# Mutating a nanobody against an Fe-S metabolism associated domain-containing protein

The target is an Fe-S metabolism associated domain-containing protein from Actinomycetes, or possibly one domain of it.

Target sequence: MTVLPHDPSSDTPHLPEALLELVQDLADLSPTERMDLLTELADELPPPPPQLAGDPGFERVEECQSPVNVLAQVRDETVSMHVEAPPSATATRALAAILREGVDGEPVAAVLALPADLPLRLGLEGTVSPLRLGGMAGMLARVQRQVRTATR

Starting nanobody binder, numbered sequentially rather than by an antibody scheme: QVQLVESGGGPVEAGGSLRLSCAASGRTLSGYALAWFRQAPGKEREFLSVLDWGGGPTSIADSVKGRFTMSRDPAKITVYLQMNGLKPEDTAVYYCAAGSIFQVPTGEDEDEFDDWGQGTQVTVSS

Here is the predicted structure of the unmutated complex.
Amino acid sequence: MTVLPHDPSSDTPHLPEALLELVQDLADLSPTERMDLLTELADELPPPPPQLAGDPGFERVEECQSPVNVLAQVRDETVSMHVEAPPSATATRALAAILREGVDGEPVAAVLALPADLPLRLGLEGTVSPLRLGGMAGMLARVQRQVRTATR
Amino acid sequence: QVQLVESGGGPVEAGGSLRLSCAASGRTLSGYALAWFRQAPGKEREFLSVLDWGGGPTSIADSVKGRFTMSRDPAKITVYLQMNGLKPEDTAVYYCAAGSIFQVPTGEDEDEFDDWGQGTQVTVSS
């Protein structure tokens, strides 16, 4: 048995272009600069459209320390992703914003193909605690399940 | 990377009050949590209080709830620990700590903080 299950270079081409750019940006940044970028991403996370406020399809992500709910919708085989999170939940908001970069506006097939260990592939383990990476993984799992349900 | 300097310690009589200050420098504190810990002689470092610099609720340890209050002054880039009703068992070195909110899942474990001040001694006489 080989020690590594797969070649990291073969996994990188499967990421949406926005996430590949993020991986490159993070790799070029110092730890402090990575934190600054993540804080900015948290600030830029859009609220759900008003017509979706309180939508019963929002699902709580129990792995996250802060209250966060996610809703994925499918129209014309294209995914939209919406996040409810309080403004003070900076870490959760940052990770949700990153996930939206790879999900929102993407084809169903592309979203379902995202690997379960996506947070590790983004090179975040030096900047983000394992607990918060687990929260991001929890968001992805729920989004993918909602997408599968919506496409039956 | 964040430089922290505590001040305001010293001797105080039981029942008295002190306000500790922790001046931060070296970079902006956006994205940081700031905390107070203390270490009494022969004991492990004890969590007291933590806040996110960018806002949000302050957490405080049950052992000092109702007596100690943490606050910040954004203009002075400073956090404070107001200590009232001091007791001899509050005698300790008090430390300020800073950590990235991404690396601070609880804010209560000293291992979650990368930057520490030198400490300030508080001595409560009976």

All structures and changes in binding described here are computed predictions, and none has been confirmed by measurement.

1. Y32I changes a CDR1 tyrosine that rests against Met35, on a target helix. With Y32I in place, the binder is predicted to underperform the starting design, which remains the baseline. The mutant cannot be placed reliably on the target, so its contacts are unknown. A flat aromatic ring may suit the methionine better than a shorter aliphatic side chain does.

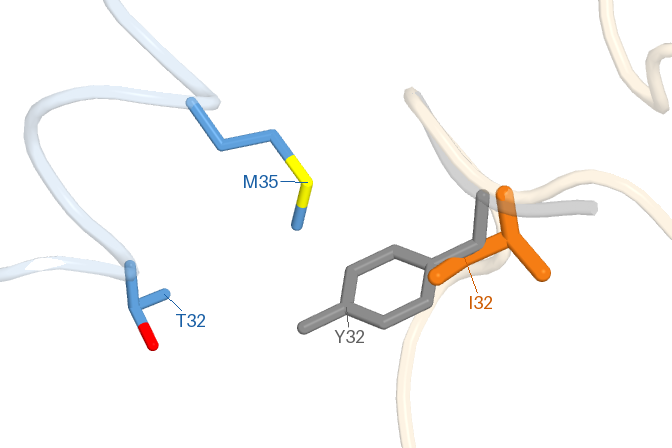
Y32I is shown near target Thr32 and Met35, with the old side chain gray, the new one orange and target residues blue. The close-ups each come from a single predicted structure, whose polar contacts are dashed; only those that persist from model to model count as bonds in the text.

2. R27L replaces a CDR1 arginine that lies against target Thr32, hydrogen bonds to it and forms a salt bridge with target Asp36. R27L is expected to lower affinity and is dropped. No dependable binding geometry emerges. Leucine offers neither charge nor side-chain hydrogen bonds, a plausible handicap beside these polar residues.

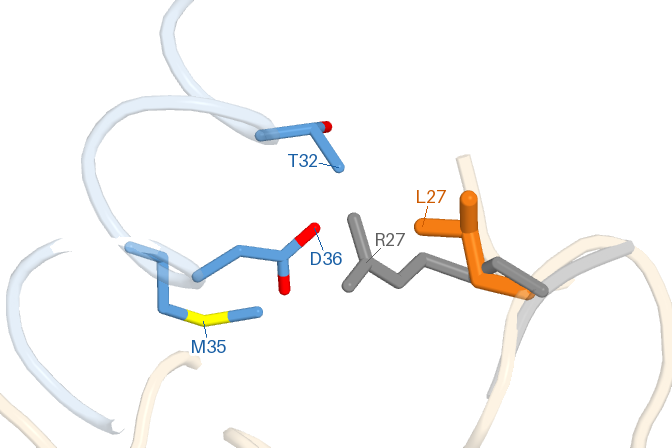
R27L is laid onto the earlier design's pose, near target Thr32, Met35 and Asp36.

3. R27L now comes with I101W in CDR3. Besides the Arg27 contacts just described, this involves Ile101, which touches target Thr90 and hydrogen bonds through its backbone to target Arg132. In comparison to the baseline, the double mutant shows a predicted loss of affinity and is discarded. Its placement is uncertain, and since R27L is already unfavorable alone, we learn little about tryptophan.

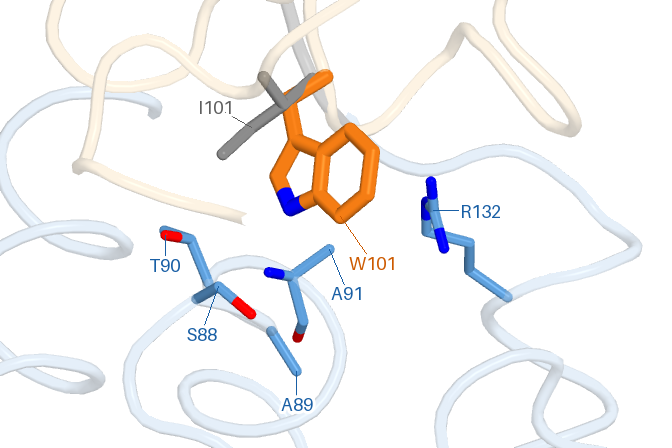
I101W is shown with target Ser88, Ala89, Thr90, Ala91 and Arg132.

4. T106D alters a CDR3 threonine that has no consistent contact with the target. By prediction, T106D probably leaves the binder binding more tightly, and this design becomes the baseline. Asp106 makes no consistent contact either, so the contacts do not explain the gain. An effect on loop shape or long-range electrostatics is possible.

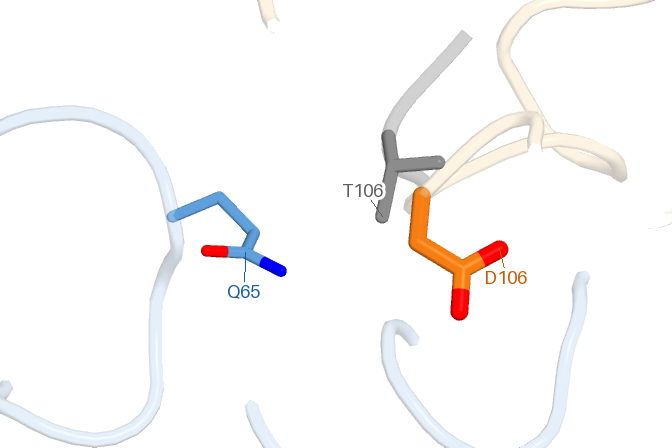
T106D is shown with target Gln65.

5. S100N enlarges a CDR3 serine that only grazes target Met35 in the new baseline. Following S100N, the binder is predicted to bind more weakly, so Ser100 stays. Asn100 does pack against Met35, which shows that added contact need not improve a design. Placing an amide against a nonpolar side chain without a hydrogen-bond partner may carry a cost.

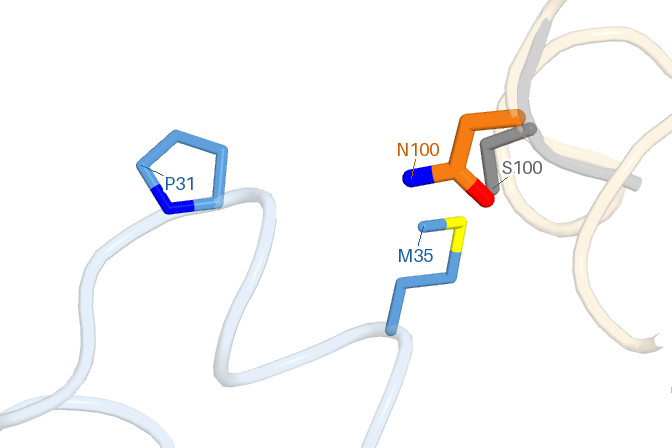
S100N is shown with target Pro31 and Met35.

6. S100Y and F102M change that serine and the nearby CDR3 phenylalanine. Phe102 sits among target Met35, Leu38, Ala91, Ala94 and Val128, and its backbone hydrogen bonds to the backbone of target Ser129. With both mutations in place, the binder is predicted to fall far short of the baseline and is rejected. The model finds no trustworthy pose. Flexible methionine may fill the hydrophobic pocket less well than a ring, or tyrosine may crowd position 100; the pair cannot tell us which.

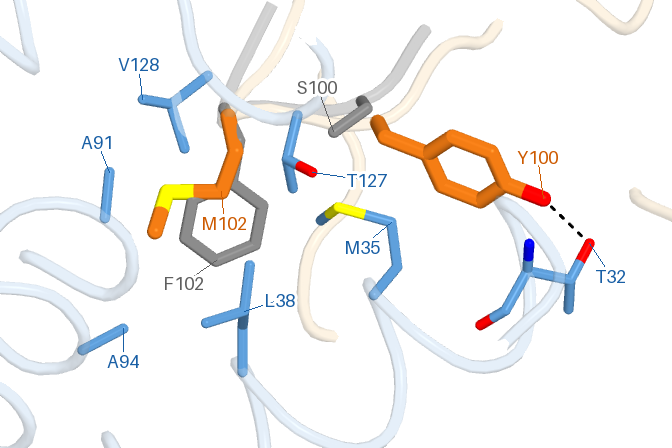
F102M and S100Y are shown with target residues including Met35, Leu38, Ala91, Ala94 and Val128.

7. Y32M and S100T both concern target Met35, which binder Tyr32 packs against and Ser100 brushes. The pair is expected to lower affinity sharply, and neither mutation is kept. The bound arrangement is again unresolved. Losing the ring is unfavorable here as in design 1, though the branched threonine could also contribute.

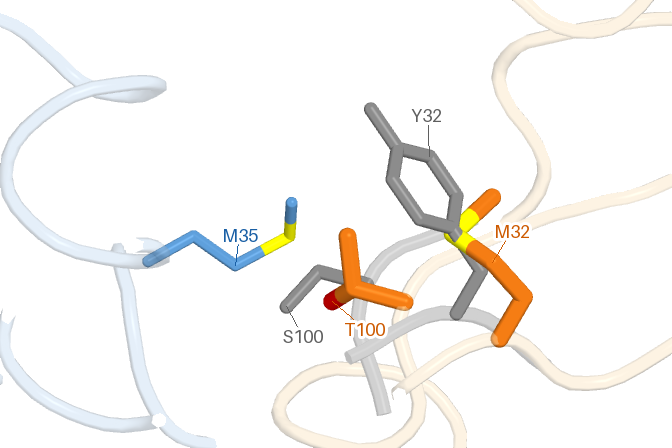
S100T and Y32M are shown with target Met35.

8. I101V and F102V shorten the binder side chains that meet target Thr90 and the hydrophobic pocket, respectively. In comparison to the baseline, this design shows a large predicted loss of affinity and is set aside. It has no reliable pose. Valine would probably leave much of the pocket empty, although Phe102 is not changed alone here.

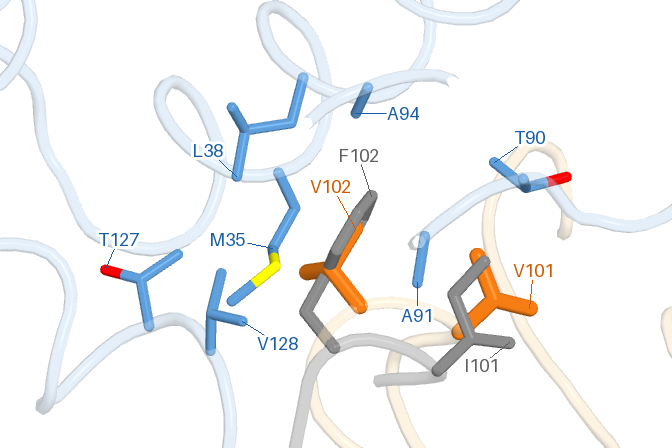
F102V and I101V are shown with target residues including Met35, Leu38, Thr90, Ala91 and Val128.

9. I101L moves the branch point of the CDR3 side chain that touches target Thr90. The model suggests that I101L leaves the binder binding less tightly, so the baseline stands. Leu101 keeps the Thr90 contact and the backbone bond to target Arg132. Elsewhere, binder Asp52 gains a hydrogen bond to Thr90, while binder Gln103 loses one to the backbone of target Thr127. A small loop shift may account for this unfavorable trade.

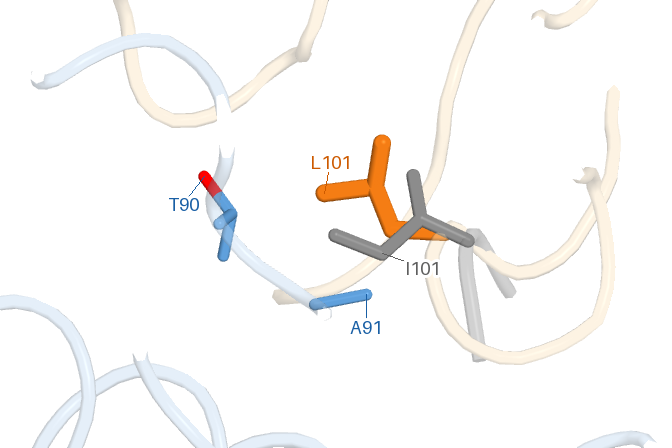
I101L is shown with target Thr90 and Ala91.

10. R27Y revisits the CDR1 arginine, which in the current baseline only skims target Thr32 and Met35. Following R27Y, predicted binding is weaker, and Arg27 is retained. Tyr27 has no lasting contact with the target. Tyrosine and leucine both remove a positive charge near target Asp36, which may matter even when no salt bridge is modelled.

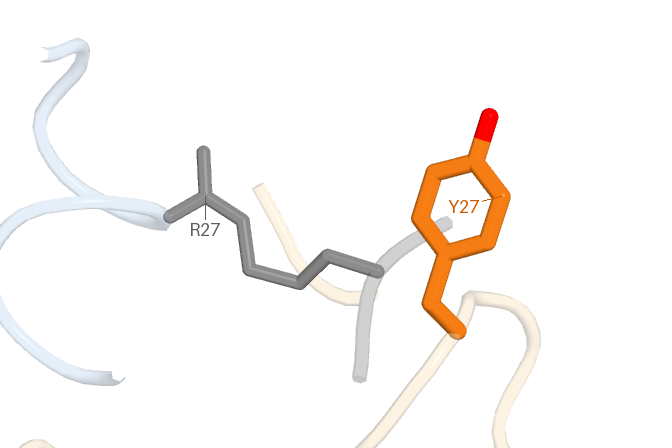
R27Y is shown with the old binder laid onto the new pose and no target residue close enough to draw.

11. S30N and G31L enlarge neighboring CDR1 residues that each lightly touch target Met35 and Thr39. With these in place, the binder is predicted to underperform the baseline, and both are dropped. Its position on the target is unclear. There may be too little room against the helix for leucine, but the asparagine could also be responsible.

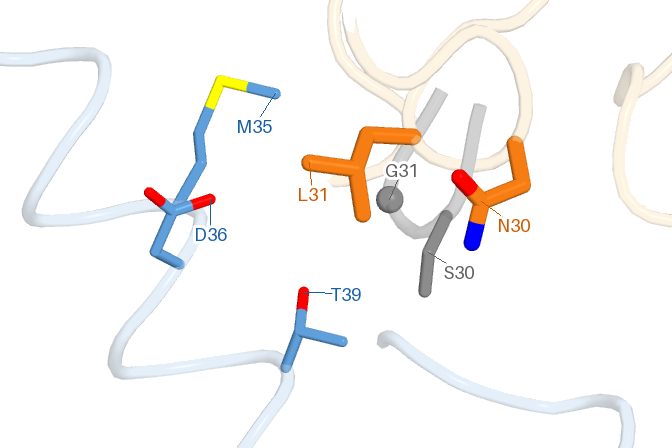
G31L and S30N are shown with target Met35, Asp36 and Thr39.

12. G54A adds a methyl group to a CDR2 glycine with no regular target contact. G54A is expected to leave affinity about the same and is not carried forward. Ala54 just reaches target Ser88 and Thr90, probably burying too little surface to matter.

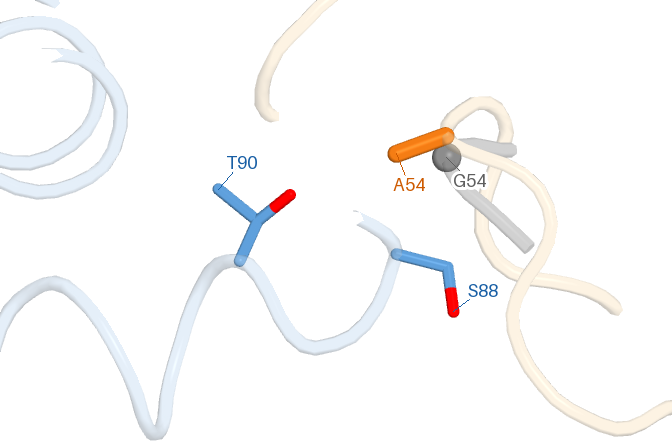
G54A is shown with target Ser88 and Thr90.

13. I101L returns together with P105D in CDR3. Binder Ile101 meets target Thr90 and Arg132 as before, while Pro105 lies on target Leu131. In comparison to the baseline, the pair shows a predicted gain in affinity and becomes the new baseline. Leu101 preserves the isoleucine's contacts, and Asp105 keeps the Leu131 packing while adding a hydrogen bond to target Ser129. Since I101L alone is unfavorable, P105D appears to drive the gain, at least alongside leucine. Its carboxylate can accept a hydrogen bond and may complement nearby Arg132.

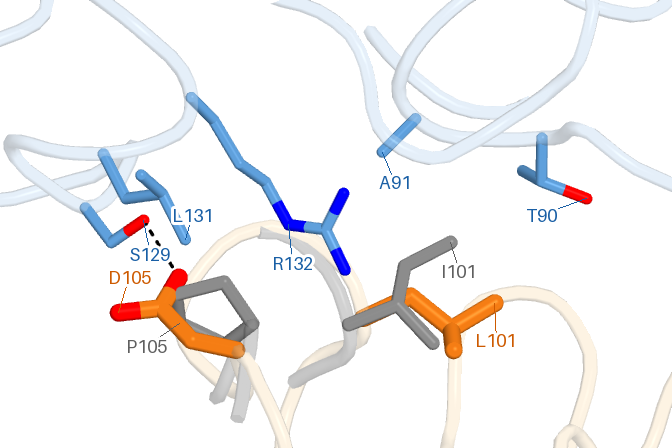
P105D and I101L are shown with target Thr90, Ala91, Ser129, Leu131 and Arg132.

14. G31S in CDR1 is combined with S100N in CDR3. Binder Gly31 makes only slight contact with target Met35 and Thr39, and Ser100 with Met35. The prediction is that the pair probably leaves the binder binding more tightly, and both enter the baseline. Ser31 packs against Met35 and hydrogen bonds to its backbone, as well as to target Asp36 and Thr39. Asn100 also meets Met35 and now bonds to the backbone of target Thr127. In addition, binder Leu101 reaches target Ala91, and the Phe102 backbone bonds to target Arg132. A small hydroxyl seems well suited to this helix face, and the amide has the partner it lacked in design 5. The background also differs from that design, however, so neither mutation can take sole credit.

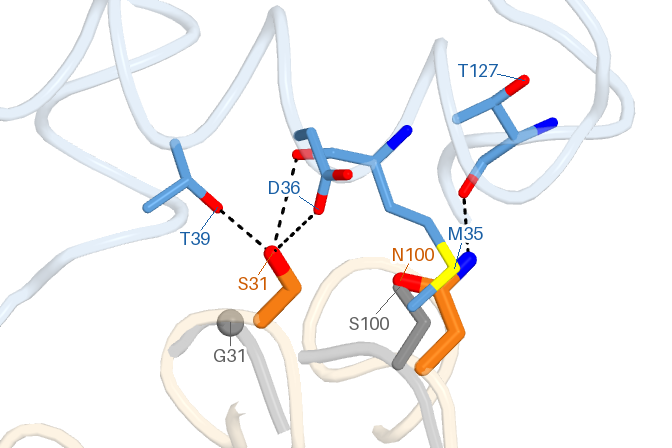
G31S and S100N are shown with target Met35, Asp36, Thr39 and Thr127.

15. L101M replaces the CDR3 leucine lying against target Thr90 and Ala91. Following L101M, the binder is predicted to bind about as strongly as before, and Leu101 stays. Met101 loses the Ala91 contact but keeps Thr90 and the backbone bond to target Arg132. The site apparently accepts more than one medium-sized hydrophobic side chain.

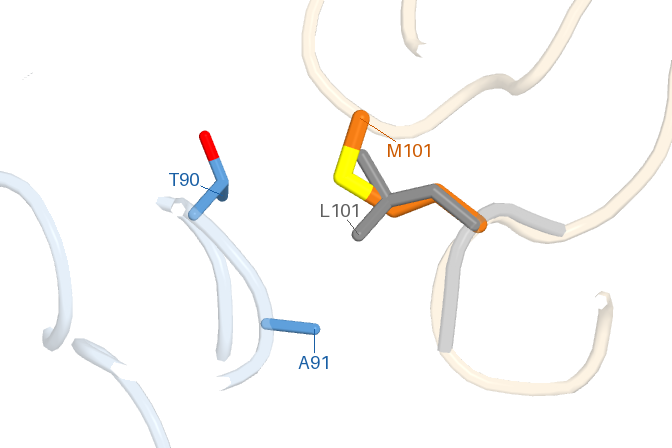
L101M is shown with target Thr90 and Ala91.

16. G54S changes the CDR2 glycine, now grazing target Ser88, and V104L changes a CDR3 valine whose backbone hydrogen bonds to target Arg132. With both in place, the binder is predicted to underperform the baseline by a wide margin and is rejected. Ser54 makes no stable contact, and Leu104 loses the backbone bond, merely brushing target Ser129 and Arg132. Binder Ser31 also loses its hydrogen bonds to the target helix, suggesting that the whole binder shifts. The earlier tolerance of Ala54 makes V104L the likelier cause, though it is not isolated.

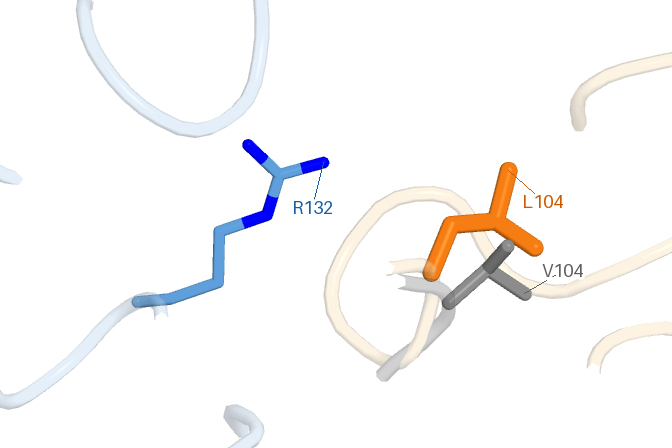
V104L is shown with target Arg132.

17. G55Y puts a large ring on another CDR2 glycine in slight contact with target Ser88. G55Y is expected to lower affinity and is not adopted. Tyr55 packs against target Pro87 and Ser88, binder Asp52 bonds to target Thr90, and the Asp105 backbone bonds to target Arg132. However, binder Leu101 loses target Ala91, and the backbones of Leu101 and Phe102 both lose Arg132. New contact at the edge seems to come at the expense of the center.

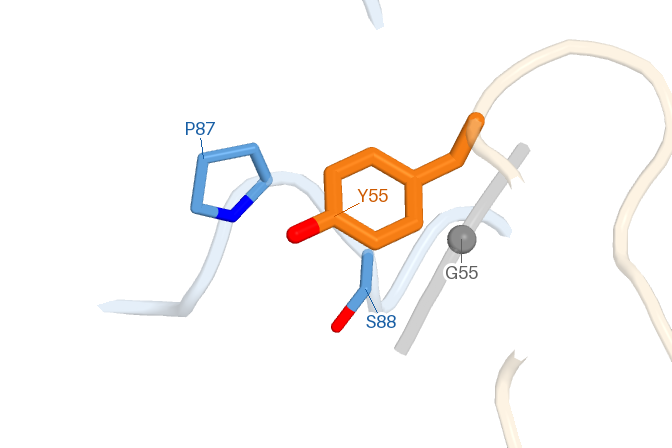
G55Y is shown with target Pro87 and Ser88.

18. G54P stiffens CDR2 where it brushes target Ser88. It comes with D105T, which replaces an aspartate that bonds to target Ser129, touches Leu131 and, in this baseline, forms a salt bridge with Arg132. In comparison to the baseline, the pair shows essentially no change in predicted affinity and is not kept. Pro54 lightly touches target Ser88 and Thr90, Thr105 retains only the Leu131 packing, and binder Ser31 loses its bond to target Asp36. The contacts do not explain the tie. Either the aspartate's polar interactions are dispensable or the proline compensates.

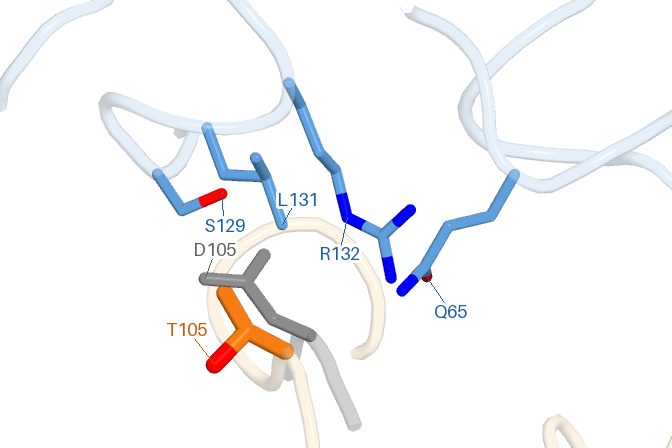
D105T is shown with target Gln65, Ser129, Leu131 and Arg132.

The best binder overall is design 14, carrying G31S, S100N, I101L, P105D and T106D. It is predicted to bind far better than the starting design, and its interface is modelled with moderate confidence.

Final sequence: QVQLVESGGGPVEAGGSLRLSCAASGRTLSSYALAWFRQAPGKEREFLSVLDWGGGPTSIADSVKGRFTMSRDPAKITVYLQMNGLKPEDTAVYYCAAGNLFQVDDGEDEDEFDDWGQGTQVTVSS

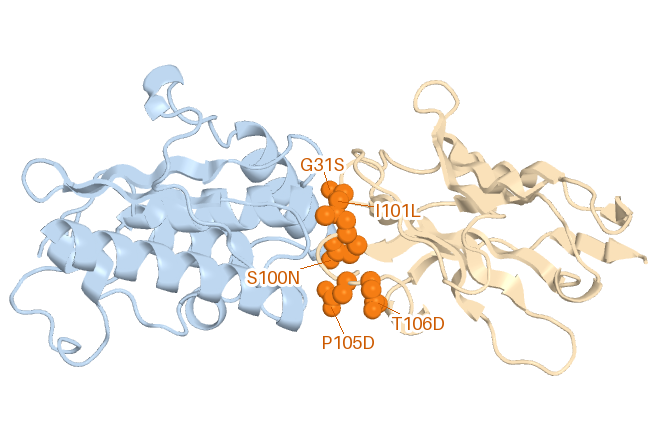
The final complex is shown with the target pale blue, the binder pale orange and side chains that differ from the start as orange spheres.

For this target, the predictions favor an interface centered on CDR3. Binder Phe102 fills the pocket formed by target Met35, Leu38, Ala91, Ala94 and Val128, and both designs that replace it, each with a second mutation, fare far worse. Position 101 suits a medium-sized hydrophobic side chain against target Thr90. Hydrogen bonds surround this core: binder Asn100 and Gln103 reach the target backbone around Thr127, while the backbones of Leu101, Phe102 and Val104 engage target Arg132. Aspartate is favored at binder positions 105 and 106, although the charge at 105 may not be essential and the benefit at 106 is unexplained.

In CDR1, the predictions favor a positive Arg27 near target Asp36, an aromatic Tyr32 against target Met35, and a small polar Ser31 facing the same helix, paired with Asn100. Binder position 54 tolerates alanine without evident gain. The changes to avoid are removing the ring at 32 or 102, neutralizing position 27, adding bulk at 55, and probably enlarging 104 or the pair at 30 and 31. Combinations deserve their own evaluation, because I101L and S100N are each unfavorable alone yet both belong to the best predicted design.